Client: Which surface of the target does this antibody Fv cover?

Consultant: A mostly helical face of the phosphocarrier protein HPr from Eubacteriales, with adjoining loops, where charged and nonpolar side chains lie close together. The structures and binding outcomes here are all computed predictions, not experimental measurements.

Client: The target sequence is: MKEFTYQIREQNGIHARPAAQLVKEAQKFSSDLTVEKDGRSANLKKLFALMALNVRCGDKVVLSVSGPDEQNAMQSLKTFFQEYL

The starting binder is: VH: EVQLVQSGAEVKKPGASVKVSCKASGYTFADYWMYWVRQAPGQGLEWIGEILPVIGWTNFNEKFKSRATLTVDTSTSTAYLELSSLRSEDTAVYYCARPSPDDYWGQGTLVTVSS VL: DIQMTQSPSSLSASVGDRVTITCKASQNVHLYLAWFQQKPGKAPKGLIYSASNLQSGVPSRFSGSGSGTDFTLTISSLQPEDFATYYCQQSFYLPWTFGQGTKVEIK

Predicted complex (target, then binder):
Amino acid sequence: MKEFTYQIREQNGIHARPAAQLVKEAQKFSSDLTVEKDGRSANLKKLFALMALNVRCGDKVVLSVSGPDEQNAMQSLKTFFQEYL
Amino acid sequence: EVQLVQSGAEVKKPGASVKVSCKASGYTFADYWMYWVRQAPGQGLEWIGEILPVIGWTNFNEKFKSRATLTVDTSTSTAYLELSSLRSEDTAVYYCARPSPDDYWGQGTLVTVSS
Amino acid sequence: DIQMTQSPSSLSASVGDRVTITCKASQNVHLYLAWFQQKPGKAPKGLIYSASNLQSGVPSRFSGSGSGTDFTLTISSLQPEDFATYYCQQSFYLPWTFGQGTKVEIK
Repeated sequence: MKEFTYQIREQNGIHARPAAQLVKEAQKFSSDLTVEKDGRSANLKKLFALMALNVRCGDKVVLSVSGPDEQNAMQSLKTFFQEYL
Repeated sequence: EVQLVQSGAEVKKPGASVKVSCKASGYTFADYWMYWVRQAPGQGLEWIGEILPVIGWTNFNEKFKSRATLTVDTSTSTAYLELSSLRSEDTAVYYCARPSPDDYWGQGTLVTVSS
Repeated sequence: DIQMTQSPSSLSASVGDRVTITCKASQNVHLYLAWFQQKPGKAPKGLIYSASNLQSGVPSRFSGSGSGTDFTLTISSLQPEDFATYYCQQSFYLPWTFGQGTKVEIK
């Protein structure tokens, strides 16, 4: 399992556009990929679960990845968050 | 088990339109991106575009963007590709697919465009 | 569009041979490279995703390696059922693009 903590910089947080793209990135991997905010977590492969977290600018989130392709999956998630969120 | 079952073969004249269906089962259809590719006889694979069913958001290969339409009906778990203004070079097998790592493909739909 | 160039375009090999197919991307696609097998009249079947991860149910004689622009699919000991056409595909840039294919025939 791998973890990564990140503070959201995107003005509108994880809104519909970045959420749909993040879901597409997550669906490329077989690992379990989750994001956690304030003790609540969401499966990154499910758009409505992700949006229900209501992640906003300034929120700190923890990304967790566990599975057979976790190394590549974490690298992809880090790149996405750093570039777009 | 995941299945993608496509509509049957079509024969069309130049200038017509075709609408290929892809019925999904065995997973939550609305949640997963689906993409479409085609393969002309004896040729390689060409990506047409993709759709996220839950919100209907699409991306297209610019080559097809003016003639291709991707839609879904989530109540029947069915995706559709419509290609208009058909030409003979649009003769191909058209596939729907779910992206890796769960590699699921429809069986393909042959569309033949001839006068 | 990112051009994907496979080498060779075709090859003949015997059962038991080690087969190597290469794929070169015109720009850096990182690890976003998949390999597919296709038999006549059938849909493509995924073998490798993310450059080196074996799809579920794919025999361990298949392996993938590489990153960036240069990728390799290897079949360590060719079997009769492996005679097919093989495609690489990048998924980093839209549109997603495929290599032209490599046909593997029995000698």

Consultant: Binder residues carry HC for heavy chain or LC for light chain, and unlabelled residues are HPr's. Numbering is sequential along each chain, with no antibody scheme. The baseline is the best design so far.

Client: With lysine in place of LC Tyr32, is predicted binding up, down or flat?

Consultant: Down, so the baseline stays. The tyrosine hydrogen-bonds to HPr's Glu25 and Ser76 and lies against Glu25 and Lys28. Lysine keeps the Ser76 bond and forms a salt bridge with Glu25, which apparently cannot make up for the ring's broad contact.

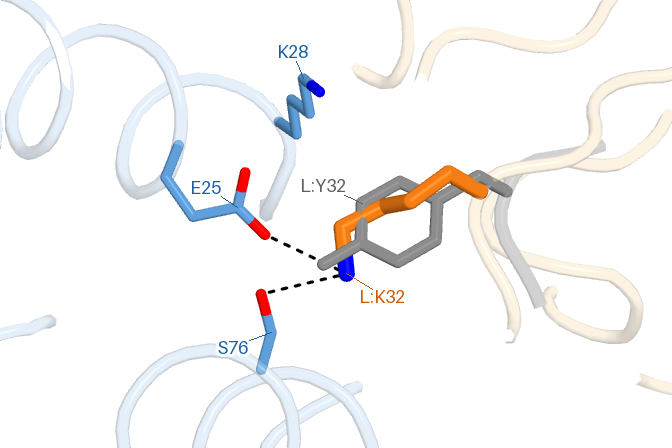
Lysine in place of LC Tyr32 near HPr Glu25, Lys28 and Ser76, with the old side chain gray, the new one orange and target residues blue. In every panel, a dashed line is a polar contact in that particular model; the text counts only contacts that most of the models share.

Client: Is isoleucine in place of HC Glu50 predicted to be better, worse or the same for binding?

Consultant: Far worse, and it is dropped. The glutamate forms a salt bridge with Lys24, which isoleucine cannot do. Losing that charge pair is a plausible cause, but the variant has no reliable modelled placement on HPr, so its contacts are unknown.

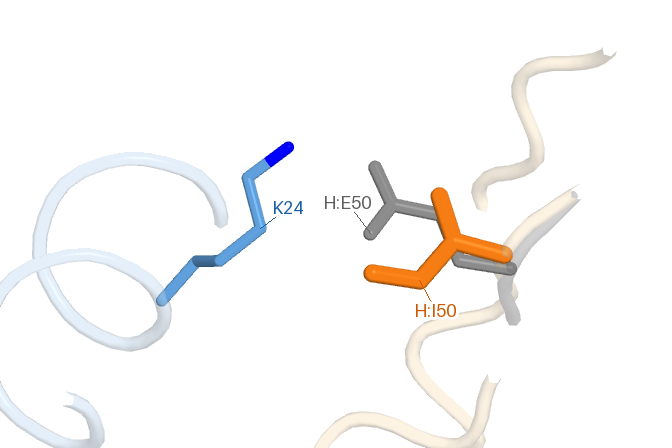
Isoleucine in place of HC Glu50, overlaid on the earlier design's pose beside HPr Lys24.

Client: Suppose we put lysine in place of HC Trp33 and phenylalanine in place of HC Leu52. What happens to binding?

Consultant: It is predicted to weaken sharply, so the pair is set aside. Both original residues touch Ala20. The tryptophan also hydrogen-bonds to Ala20's backbone, bonds through its own backbone to Gln27, and rests against Lys24. A lysine there might repel Lys24, but the new arrangement is uncertain and neither mutation can be blamed alone.

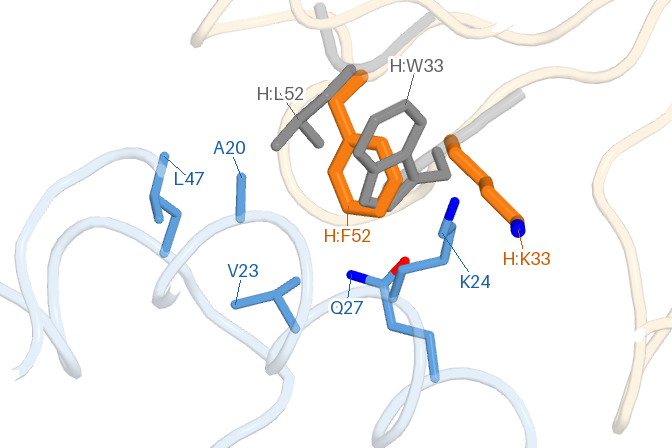
Lysine in place of HC Trp33 and phenylalanine in place of HC Leu52, overlaid on the earlier pose near HPr Ala20, Lys24 and Leu47.

Client: With aspartate in place of HC Ser100, is the variant expected to bind more tightly than the baseline?

Consultant: No, about as tightly, so serine stays. It only grazes Gln27 and Lys28, while aspartate meets them more fully. Elsewhere LC Phe92 gains contact with Thr79 and Glu83, but HC Trp33 loses its bond to Gln27. The gains and losses may cancel.

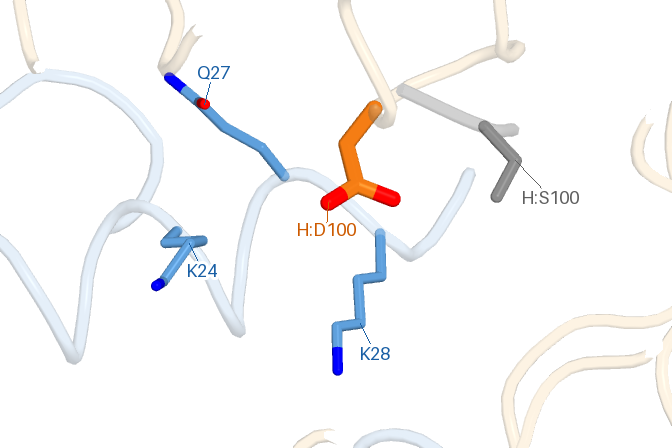
Aspartate in place of HC Ser100, with HPr Lys24, Gln27 and Lys28.

Client: Would arginine in place of LC Tyr93 leave the Fv binding any differently?

Consultant: Yes, far more strongly in the prediction, and this becomes the baseline. The tyrosine has no lasting contact with HPr, whereas arginine reaches from the third LC loop to form a salt bridge with Glu83. Other contacts shift too, with HC Ser100 settling against Gln27 and Lys28, but the new charge pair is the likeliest explanation.

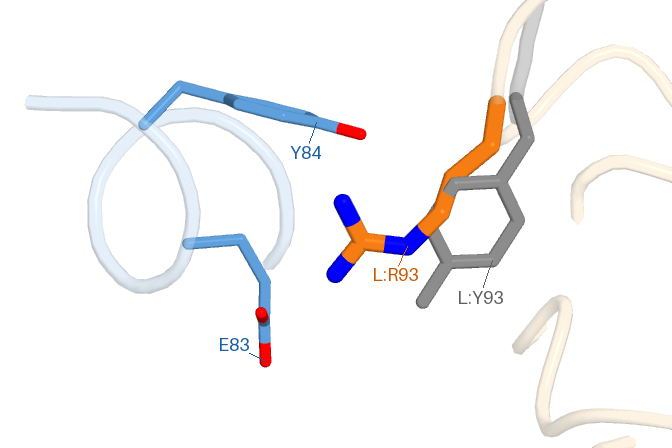
Arginine in place of LC Tyr93 near HPr Glu83 and Tyr84, with the old binder overlaid on the new pose.

Client: Up, down or flat: where does asparagine in place of LC Ser52 take predicted binding?

Consultant: Down a long way, so serine stays. Either residue hydrogen-bonds to Asn72. Farther off, LC His30 leaves Thr79 and HC Ser100 loosens, while several other HC contacts return. These exchanges don't explain so large a drop.

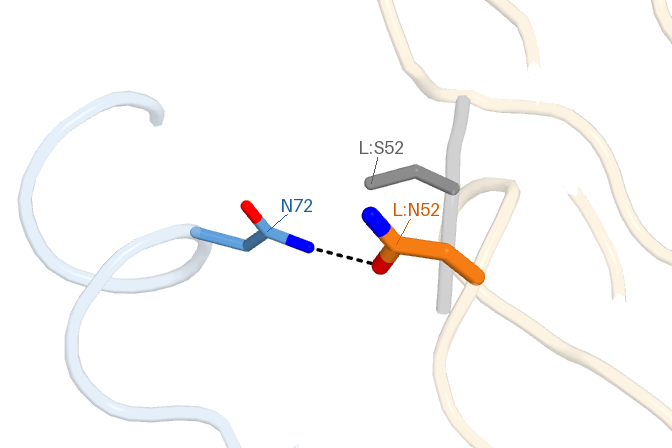
Asparagine in place of LC Ser52, beside HPr Asn72.

Client: What about phenylalanine in place of HC Leu52 with tyrosine in place of HC Trp57: better, worse or the same?

Consultant: Better in predicted binding, and both carry forward. In this baseline the leucine, in the second HC loop, only brushes Ala20 and Leu47. Phenylalanine sits against both and Val23, plausibly filling that nonpolar patch. Tyrosine keeps the tryptophan's contacts with Ala16 and Arg17 but not Ala20, and HC Asn59 gains a hydrogen bond to Arg17. The credit belongs to the pair, since neither mutation appears alone.

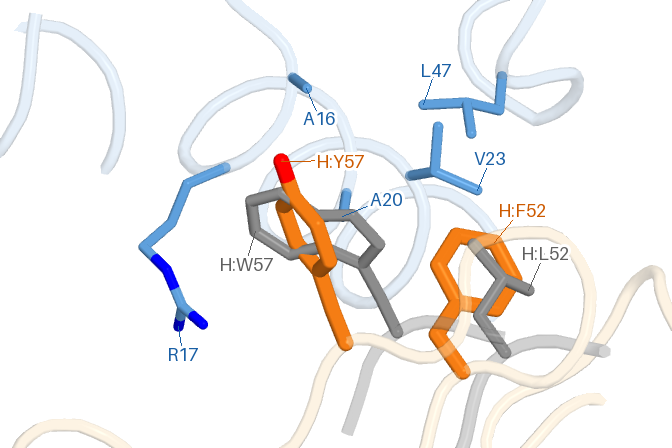
Phenylalanine in place of HC Leu52 and tyrosine in place of HC Trp57, with HPr Ala16, Arg17, Ala20, Val23 and Leu47.

Client: Suppose the binder takes glutamine in place of HC Tyr32 and tyrosine in place of LC Trp96. What then?

Consultant: Binding is expected to weaken greatly, and neither is kept. HC Tyr32 leans on Gln27, which the new glutamine hardly reaches. LC Trp96 only skims Gln21 and Lys24, and its replacement hydrogen-bonds to Lys24. LC Tyr49 also loses contact with Lys28. Either original aromatic residue may help shape the binding surface, but their effects cannot be separated.

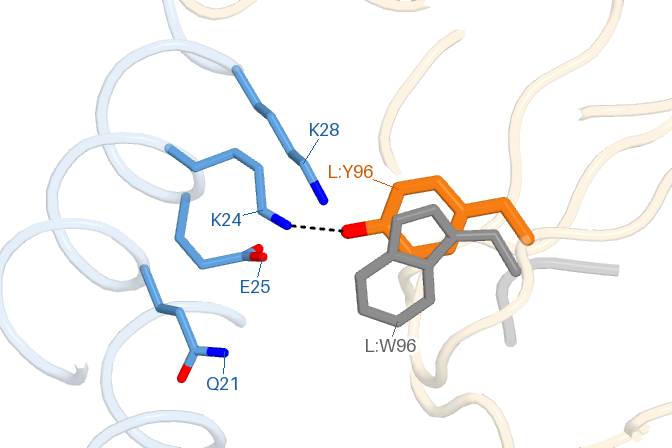
Tyrosine in place of LC Trp96, with HPr Gln21, Lys24, Glu25 and Lys28.

Client: Does glycine in place of HC Tyr57, with glutamate in place of LC Ser50, make the modelled binder hold more tightly?

Consultant: No, much less tightly, so the baseline stands. Glycine gives up the ring's contacts with Ala16 and Arg17. Glutamate keeps serine's contacts with Phe29 and Asn72 and adds a salt bridge to Lys28 and a hydrogen bond to Ser76, but it sits near the negative Glu25. LC Asn53 also loses its bond to Asn72. The missing ring, charge repulsion or both could be responsible.

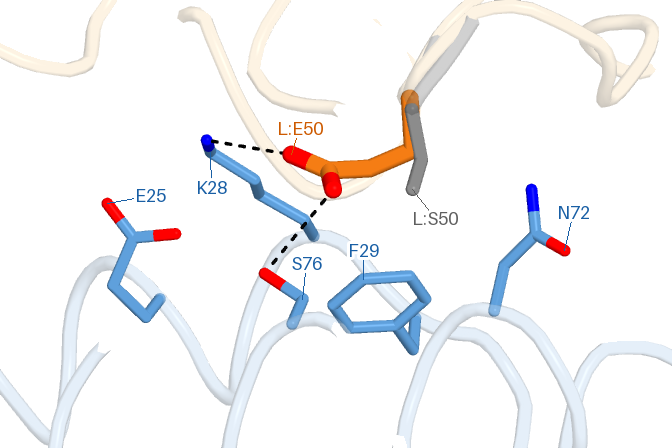
Glutamate in place of LC Ser50, with HPr Glu25, Lys28, Phe29, Asn72 and Ser76.

Client: Would the Fv bind any differently with asparagine in place of HC Ile55?

Consultant: No, essentially no differently by prediction, and isoleucine stays. It nestles against Leu47 and Phe48, while asparagine makes only glancing contact with Ala20 and Leu47. That suggests this particular nonpolar contact contributes little.

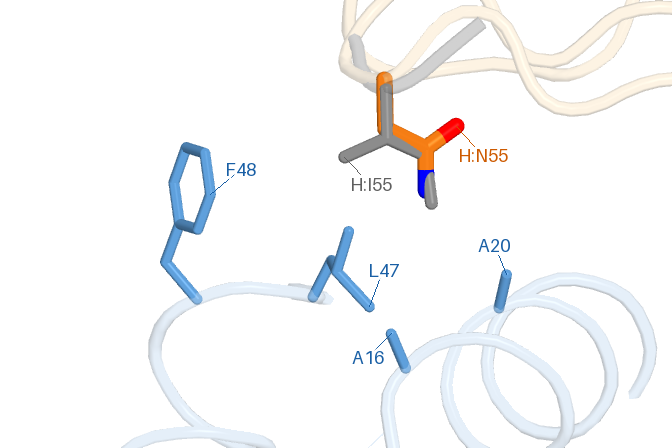
Asparagine in place of HC Ile55, with HPr Ala16, Ala20, Leu47 and Phe48.

Client: Does phenylalanine in place of HC Trp33 send computed binding up or down, or leave it flat?

Consultant: Up, and it joins the baseline. This smaller ring in the first HC loop still covers Ala20 and Lys24, though the hydrogen bond to Ala20's backbone goes. HC Tyr35 now hydrogen-bonds to Lys24 and HC Glu50 to Gln21, while HC Tyr57 shifts from Ala16 to Ala20 and HC Asn59 releases Arg17. Less bulk may let the neighbours fit better.

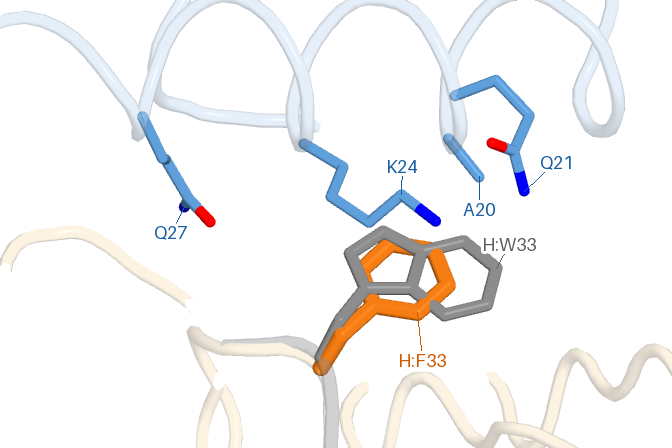
Phenylalanine in place of HC Trp33, with HPr Ala20, Gln21, Lys24 and Gln27.

Client: Is isoleucine in place of LC Leu31 better, worse or the same for predicted binding?

Consultant: About the same, so leucine remains. Both touch Asn72 and Gln75. Isoleucine adds Ser76, while LC Phe92 slips off Thr79. These similarly sized nonpolar side chains seem to do much the same job.

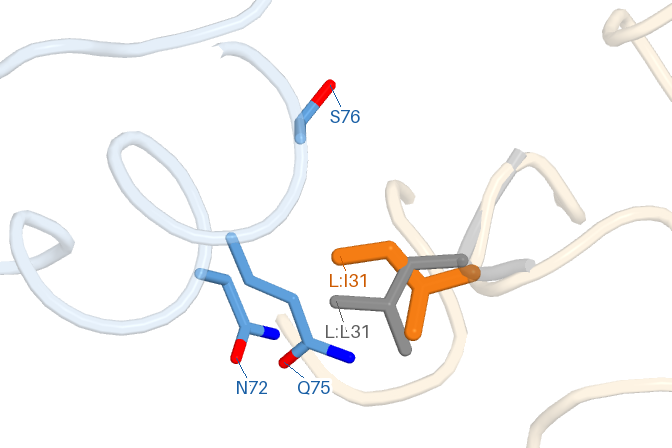
Isoleucine in place of LC Leu31, with HPr Asn72, Gln75 and Ser76.

Client: Suppose asparagine goes in place of LC Phe92. How does binding respond?

Consultant: It is predicted to weaken a great deal, so phenylalanine stays. The ring lies across Thr79, Glu83 and Tyr84. Asparagine keeps the backbone hydrogen bond to Tyr84 and bonds to it through its side chain too, but loses that packing. LC Leu31, LC Ser50 and LC Ser52 also lose contacts with Asn72. A small polar group appears to be a poor substitute for the ring here.

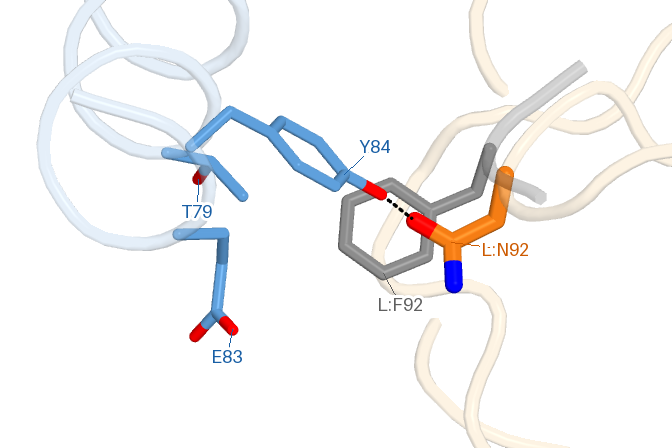
Asparagine in place of LC Phe92, with HPr Thr79, Glu83 and Tyr84.

Client: With glutamate in place of HC Phe33, is the variant predicted to bind more tightly?

Consultant: No, far less tightly, and it is discarded. Glutamate still touches Lys24 and forms a salt bridge with it, but leaves Ala20. HC Phe52 also loses Leu47, and HC Tyr57 its hydrogen bond to Gln21. Since HC Glu50 already pairs with Lys24, nonpolar cover probably matters more here than another charge.

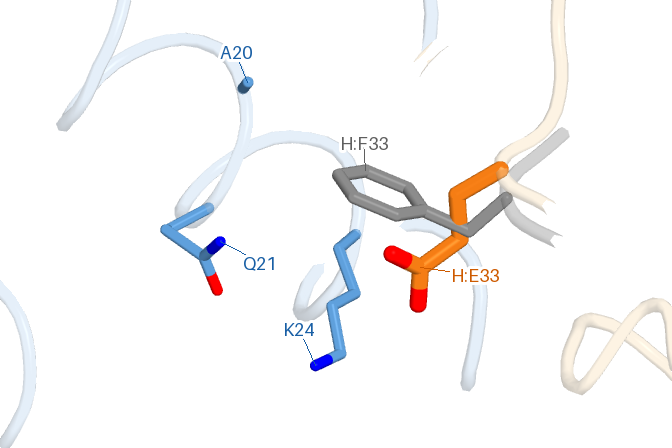
Glutamate in place of HC Phe33, with HPr Ala20, Gln21 and Lys24.

Client: Would phenylalanine in place of both LC Tyr32 and LC Arg93 make the Fv bind any differently?

Consultant: Yes, more weakly in the prediction, so neither is adopted. LC Phe32 keeps the ring contacts with Glu25, Ser76 and Thr79 but lacks the hydroxyl for bonding to Ser76. LC Phe93 loses the Glu83 salt bridge and finds no stable partner, and HC Tyr35 loses its bond to Lys24. The earlier gain with arginine suggests the bridge matters, though the hydroxyl's share is unresolved.

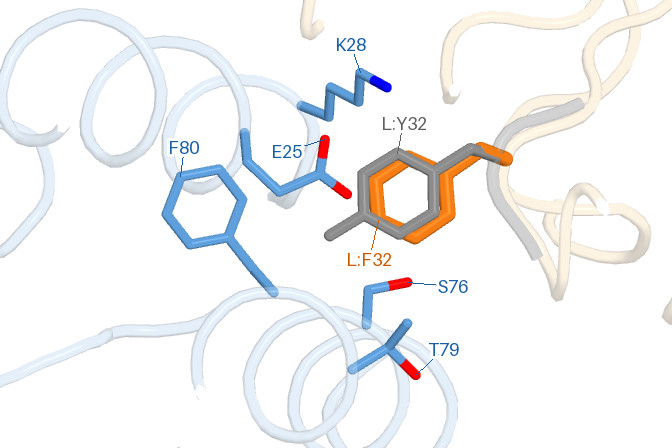
Phenylalanine in place of LC Tyr32, with HPr Glu25, Lys28, Ser76, Thr79 and Phe80.

Client: Which design comes out best overall?

Consultant: The one with arginine in place of LC Tyr93, phenylalanine in place of both HC Trp33 and HC Leu52, and tyrosine in place of HC Trp57. Its predicted binding is far better than the starting design's, and its interface is modelled with confidence.

Its sequence is: VH: EVQLVQSGAEVKKPGASVKVSCKASGYTFADYFMYWVRQAPGQGLEWIGEIFPVIGYTNFNEKFKSRATLTVDTSTSTAYLELSSLRSEDTAVYYCARPSPDDYWGQGTLVTVSS VL: DIQMTQSPSSLSASVGDRVTITCKASQNVHLYLAWFQQKPGKAPKGLIYSASNLQSGVPSRFSGSGSGTDFTLTISSLQPEDFATYYCQQSFRLPWTFGQGTKVEIK

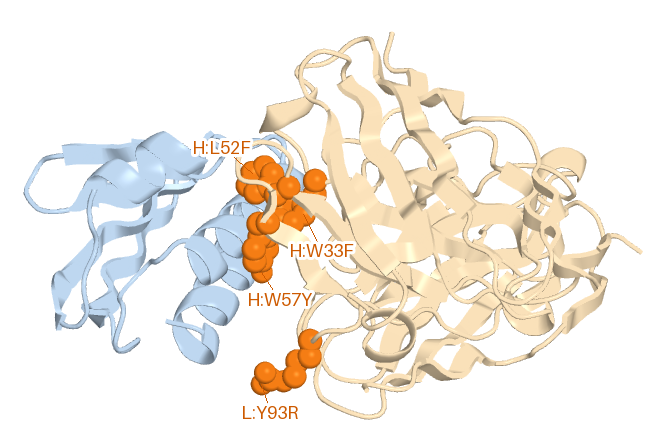
The whole final complex, with HPr pale blue, the binder pale orange and side chains that differ from the start as orange spheres.

Client: So what does this target want from a binder?

Consultant: The predictions favor well-placed charge pairs: an acid at HC position 50 for Lys24, and arginine at LC position 93 for Glu83. They also favor aromatic cover, with HC Phe33 over Ala20 and Lys24, LC Phe92 across Thr79, Glu83 and Tyr84, and LC Tyr32 against Glu25 and Ser76. HC Phe52 and HC Tyr57 are favored together, spanning Arg17, Ala20, Val23 and Leu47. Near Asn72, serine is preferred to asparagine at LC position 52, for unclear reasons. HC positions 55 and 100 and LC position 31 tolerate the substitutions tried.

The predictions argue against removing those charge pairs or trading well-seated rings for charged or small polar side chains. Even when such a trade adds a salt bridge or hydrogen bond, modelled binding falls.